Interviewer: What surface of the target does the binder cover?

Designer: A patch of loops and short helices, with acidic side chains lying beside exposed hydrophobic ones. The target is 3-deoxy-D-manno-octulosonate 8-phosphate phosphatase from Ignavibacteria, and the binder is a helical minibinder of 92 residues. Every structure and every change in binding here comes from a computed prediction, with nothing measured.

Interviewer: The target sequence is MKNELLKILSDVKLFLFDLDGVLIHNEDLTDSQTKLVIEEIKNFSNELSVLGLKFGIVTARNKDELITELEKSGNIILIHSTLEKVNAVTELLDRLKLNFSNVFYAGDEVLDLPLLSKVGFSASPSWAKRDVKRSVKYIFKGNNIKSILSELLDALKNIRN

The binder starts as MSRFEKSNLSRPTAFIVYRIYLEIKRVSKTKEQYDNHLEYLNGKKGREEVKRLIRVNAKTDDIKEIDEALEVLIEMVRLARNGKEEYVRRAL

In silico complex, binder last:
Amino acid sequence: MKNELLKILSDVKLFLFDLDGVLIHNEDLTDSQTKLVIEEIKNFSNELSVLGLKFGIVTARNKDELITELEKSGNIILIHSTLEKVNAVTELLDRLKLNFSNVFYAGDEVLDLPLLSKVGFSASPSWAKRDVKRSVKYIFKGNNIKSILSELLDALKNIRN
Amino acid sequence: MSRFEKSNLSRPTAFIVYRIYLEIKRVSKTKEQYDNHLEYLNGKKGREEVKRLIRVNAKTDDIKEIDEALEVLIEMVRLARNGKEEYVRRAL
């Protein structure tokens, strides 16, 4: 990650991700695959918490068993059941006393574009639509959730040293 | 309320409408979830936000086309909600 991006990343205090198309790449997860995804997300949330950083998910998906399981972690901010991501995040920022320069957001599709355009650090996975990838500050190199989250965590640890 | 066997949308606008539809379909598993999205799309805030999304991403200032595009999207979502996905592409 280039030094200009690391400087922007150093101002981020809230890390937000879309769920479907970013943290979940396959729609037809088995029960065992679902448990692995939940474990990876919870582990990442705990790593951010150790660094004093906040983690959340912003999804249009209505509450289901997966979201319910993620809520049990207690340190994952969940915004669900919304297509209006900018307004939902604005309300969250008011509660946290943060502004958009403190926000990282990773998205993959056209519904993410309004929020991607407002956040201080915008990102996408490598499998996102071309116009989304062209609009973000950073495209993850990894091709799965574990590698993407590790890539971000490594960058954060480098900043803190 | 269906107006569609065939819309008059330009190709760029139709493409953006279809992408938005696919996103809504991806996150909708039940009739209730589809109904929640339809309520948003028909609400004042939802209409304004989605029209802006269409305008920006289709690169059009044609207000009539943008209005038609939103109505096409709503019909596509309603078709999917009712298990009639084979008619979705015909609405474009």

The first variant is H37L+L53Y, in the binder's second and third helices. How does it fare?

Designer: The predicted effect is strongly negative, and no reliable pose emerges. In the starting design, binder H37 only grazes target A60, while L53 rests against target L111 and P114. Tyrosine may be too bulky for that spot, but either substitution could be responsible.

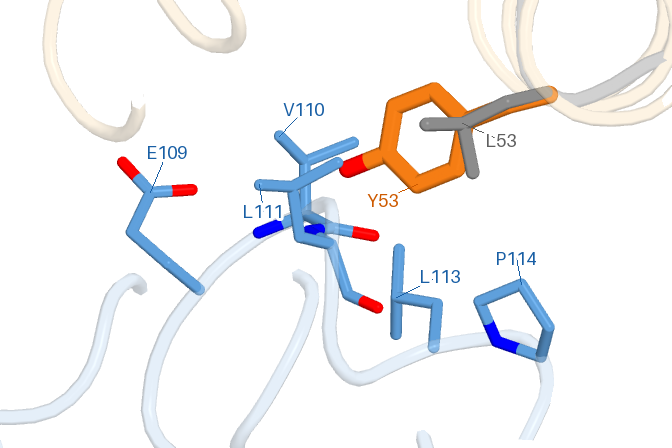
L53Y overlaid on the earlier pose near target L111 and P114, with the old side chain gray, the new one orange and target residues blue. Throughout, dashed lines are the polar contacts of just the one model drawn; the text follows the consensus of the predictions, so the two can differ.

Interviewer: What about R19W, in the first helix?

Designer: A predicted loss. Binder R19 forms salt bridges with target E109 and D131 and leans on V110. Tryptophan keeps only the V110 contact, which suggests that a large neutral ring cannot make up for the missing positive charge.

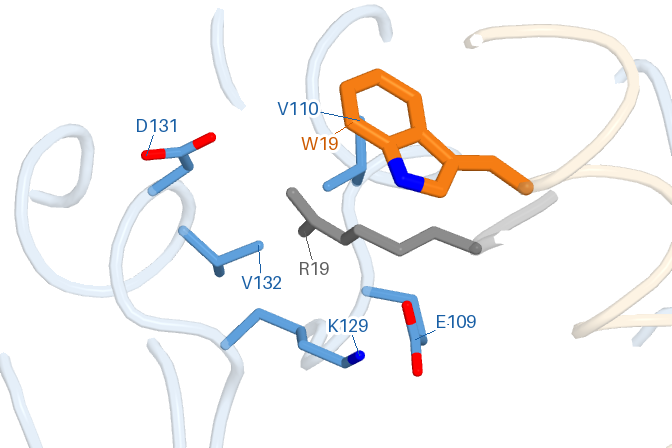
R19W with target E109, V110 and D131.

Interviewer: And R26I, further along that helix?

Designer: That brings a large predicted loss, with no trustworthy placement of the binder. Its R26 lies against target D20, hydrogen bonds to that residue's backbone and forms a salt bridge with target D108. Isoleucine's side chain can make neither polar interaction, so it probably suits this acidic site poorly.

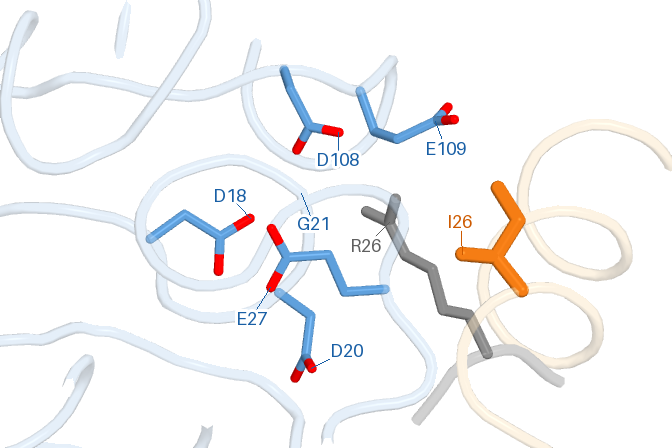
R26I with target D18, D20 and D108.

Interviewer: How does R26H do?

Designer: The predicted effect is again strongly negative, and the pose is uncertain. Histidine can hydrogen bond, but it is shorter than arginine and mostly neutral. Reaching both the target's D20 backbone and D108 seems to take length and charge as well as polarity.

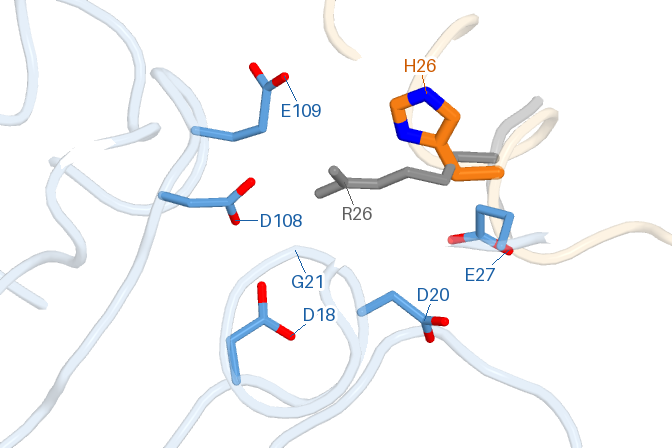
R26H with target D20, E27 and D108.

Interviewer: What happens with E49D, in the third helix?

Designer: A large predicted gain makes this the running best. Binder E49 has no consistent contact, whereas the shorter D49 sits against target E84. Elsewhere, binder L53 meets target L83, and R19 shifts from target V110 to L111, giving up D131 and nearing the like charge of K129. Two acids side by side hardly explain a gain, so the benefit may lie in how the whole binder settles.

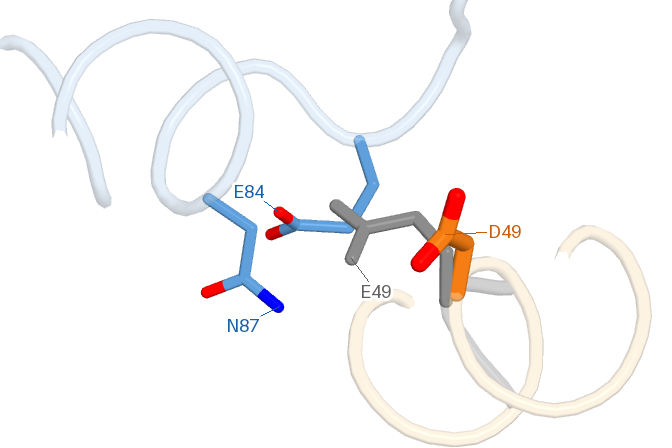
E49D near target E84 and N87, with the old binder overlaid on the new pose.

Interviewer: With D49 in place, what does I20M do?

Designer: The prediction is essentially unchanged, so the running best stays. Both side chains lie against target L111, one hydrophobic group replacing another. Binder Y40 adds a hydrogen bond to the target's L83 backbone, without evident benefit.

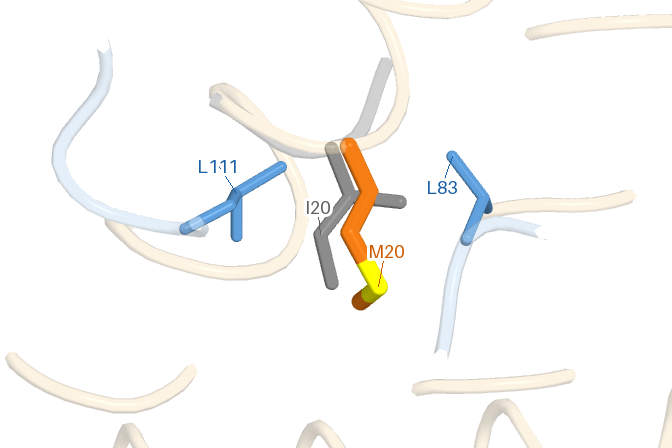
I20M with target L83 and L111.

Interviewer: And the pair R19M+D49S?

Designer: Together they give a large predicted loss. Binder M19 still touches target L111 but has no salt bridge to E109, and S49 hydrogen bonds to target E84 where aspartate rested against it. Binder V56 and N57 also lose target P114. The missing charge fits the tryptophan result, though serine's share cannot be separated.

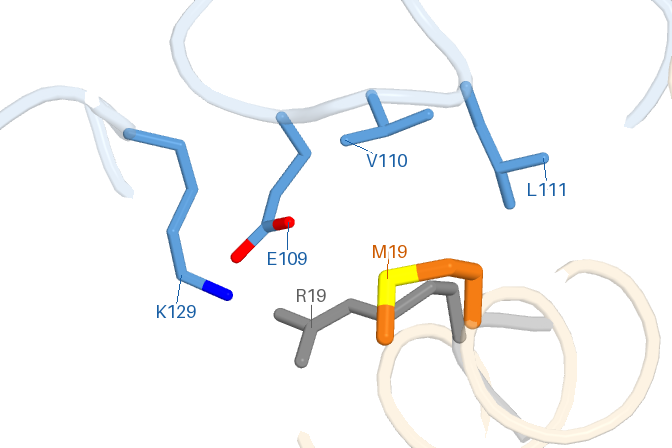
R19M with target E109, L111 and K129.

Interviewer: What comes of L53I?

Designer: The predicted effect is sharply negative. Binder L53 in the running best contacts target L83, while I53 sits against V110, L111 and P114 instead. R19 also regains target D131, so the pose looks more like the starting one. Isoleucine branches closer to the backbone, and that shape may disfavor the newer seating despite equal hydrophobicity.

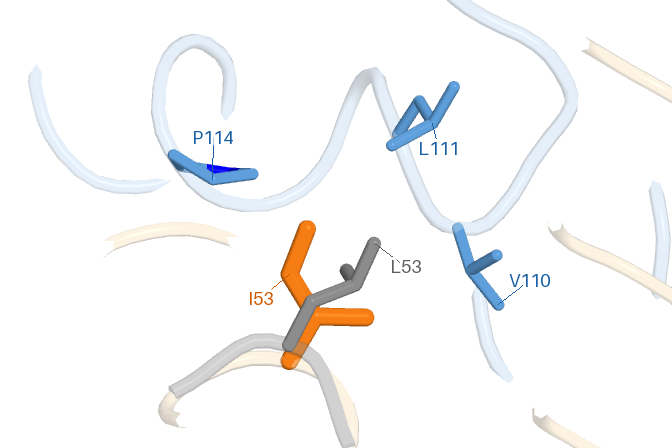
L53I near target V110, L111 and P114, with the old binder overlaid on the new pose.

Interviewer: How about R26A+D49E?

Designer: A large predicted loss, without a dependable pose. Alanine cannot supply the binder's links to target D20 and D108, and glutamate undoes the earlier substitution beside target E84. Both could contribute, but I suspect position 26, since the starting design holds a pose with E49.

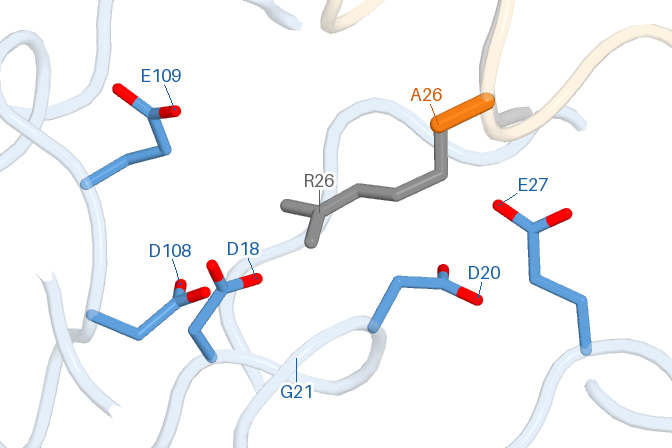
R26A with target D18, D20 and D108.

Interviewer: What does M1L+R52K do, at the binder's N terminus and in its third helix?

Designer: It yields a predicted gain, and both substitutions enter the running best. Binder R52 only brushes target E84 and N87, whereas K52 forms a salt bridge with the first and a hydrogen bond with the second. Binder K29 and Y40 gain hydrogen bonds to the backbone of target E27 and L83, respectively. Position 1 has no stable contact either way, so lysine is the likelier cause, though it is never tested alone.

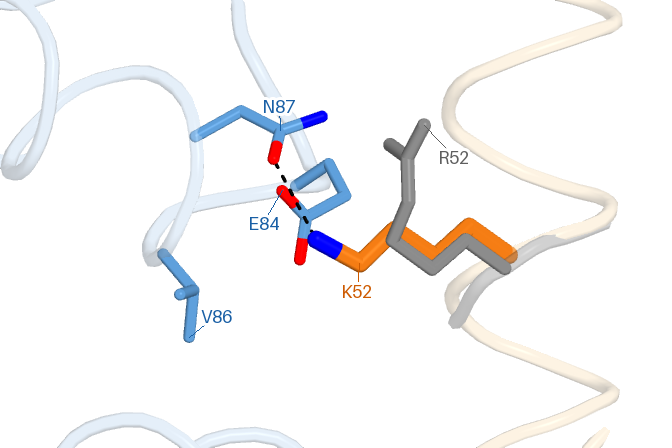
R52K with target E84, V86 and N87.

Interviewer: And D49E+N57L on that background?

Designer: No appreciable predicted change, and neither is kept. Binder E49 now touches target E84, as D49 does, and L57 adds target V110 to the P114 contact that asparagine makes. Meanwhile binder R19 loses target L111, and Y40 loses its backbone hydrogen bond. The substitutions may offset each other, or both may matter little here.

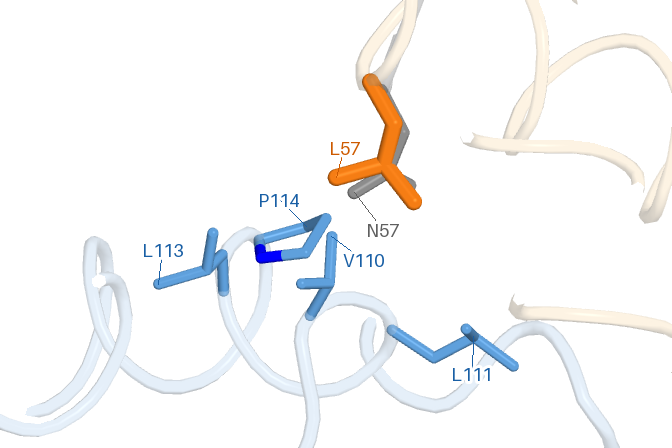
N57L with target V110, L111 and P114.

Interviewer: What about the charge reversal E23K?

Designer: The predicted effect is negative. Binder E23 touches target L83 and sits near the like charge of D18. Lysine makes a salt bridge with D18 and a hydrogen bond to the target's D20 backbone, but it also approaches target K85, and binder Y40 loses its hydrogen bond. Those costs may outweigh the new bonds, so judging a charge by one neighbor can mislead.

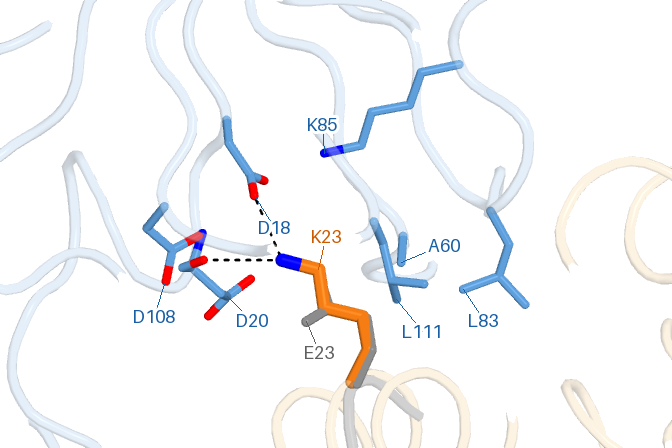
E23K with target D18, D20 and K85.

Interviewer: How does V27M+Y40F compare?

Designer: It comes out about level in the prediction, leaving the running best as it is. Binder M27 touches target D20, A60 and R61, just as valine does. F40 lacks the hydroxyl and loses the hydrogen bond to the target's L83 backbone, but stays against L83 and adds S81. Nearby contacts come and go, apparently in balance.

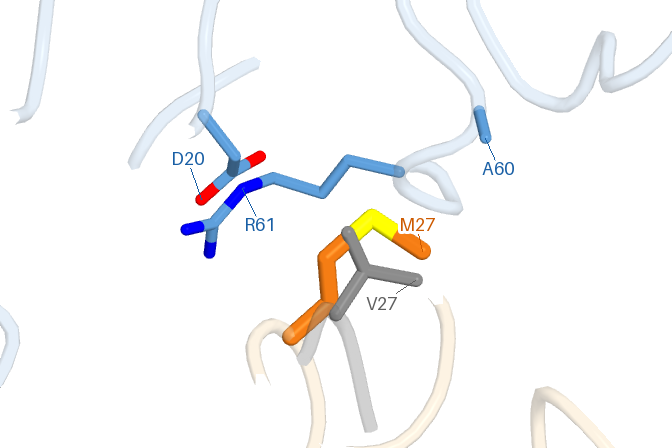
V27M with target D20, A60 and R61.

Interviewer: And K44P+N57S?

Designer: The predicted loss is large, and the binder has no convincing pose. Its K44 makes no lasting target contact, but proline lacks a backbone amide hydrogen and could distort the third helix. Serine might also weaken the contact of binder N57 with target P114. The pair leaves the cause unresolved.

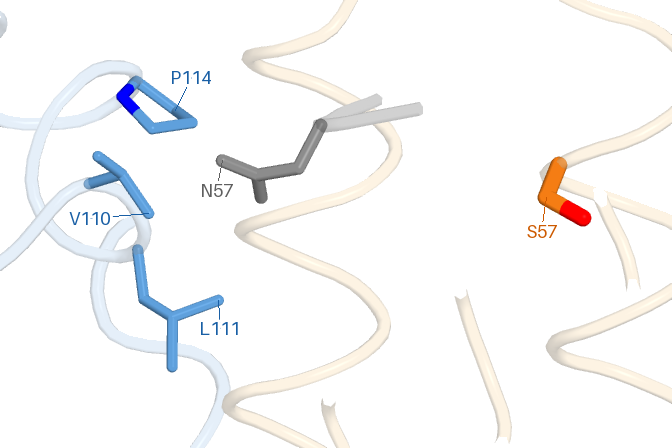
N57S overlaid on the earlier pose near target V110, L111 and P114.

Interviewer: What happens with I20M+N57L?

Designer: A predicted gain, and both are carried forward. Binder M20 keeps the contact with target L111, while L57 covers both L111 and P114, a sensible match for that hydrophobic surface. Binder Y40 and D49 also reach target T82. I20M is neutral on an earlier background and N57L is neutral alongside D49E, so the gain may depend on the combination or its context.

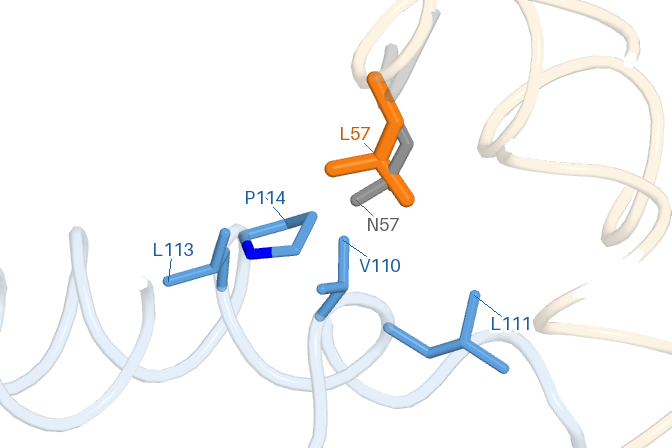
N57L with target L111, L113 and P114.

Interviewer: Which design is best overall?

Designer: That one, carrying M1L+I20M+E49D+R52K+N57L. It shows a large predicted gain over the start, and its interface is modelled with confidence. Its sequence is LSRFEKSNLSRPTAFIVYRMYLEIKRVSKTKEQYDNHLEYLNGKKGREDVKKLIRVLAKTDDIKEIDEALEVLIEMVRLARNGKEEYVRRAL

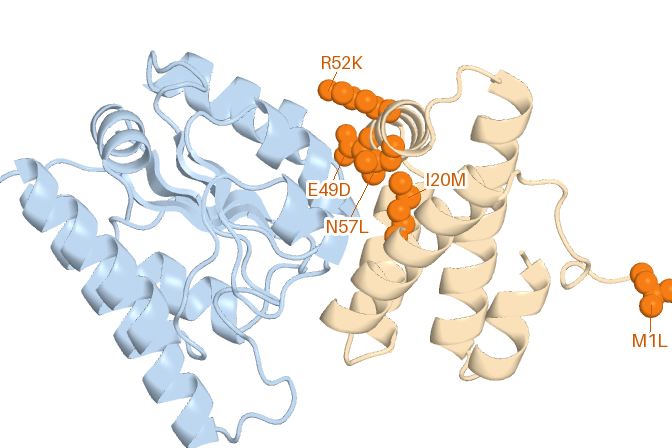
The final complex, with the target pale blue, the binder pale orange and side chains that differ from the start as orange spheres.

Interviewer: So what does this target want from a binder?

Designer: The predictions favor two arginines on the binder's first helix, R26 reaching target D20 and D108, and R19 pairing with target E109. They favor hydrophobic side chains around target L111 and P114, here binder M20 and L57, and leucine at binder position 53 against target L83. Binder Y40 also meets L83, and phenylalanine appears tolerable there, at least alongside M27. Near target T82, E84 and N87, the favored pairing is a short D49 with K52.

The things to avoid are neutral replacements for either arginine, isoleucine at 53 and lysine at 23. Tyrosine at 53 and proline at 44 are suspect too, although each appears only with another substitution.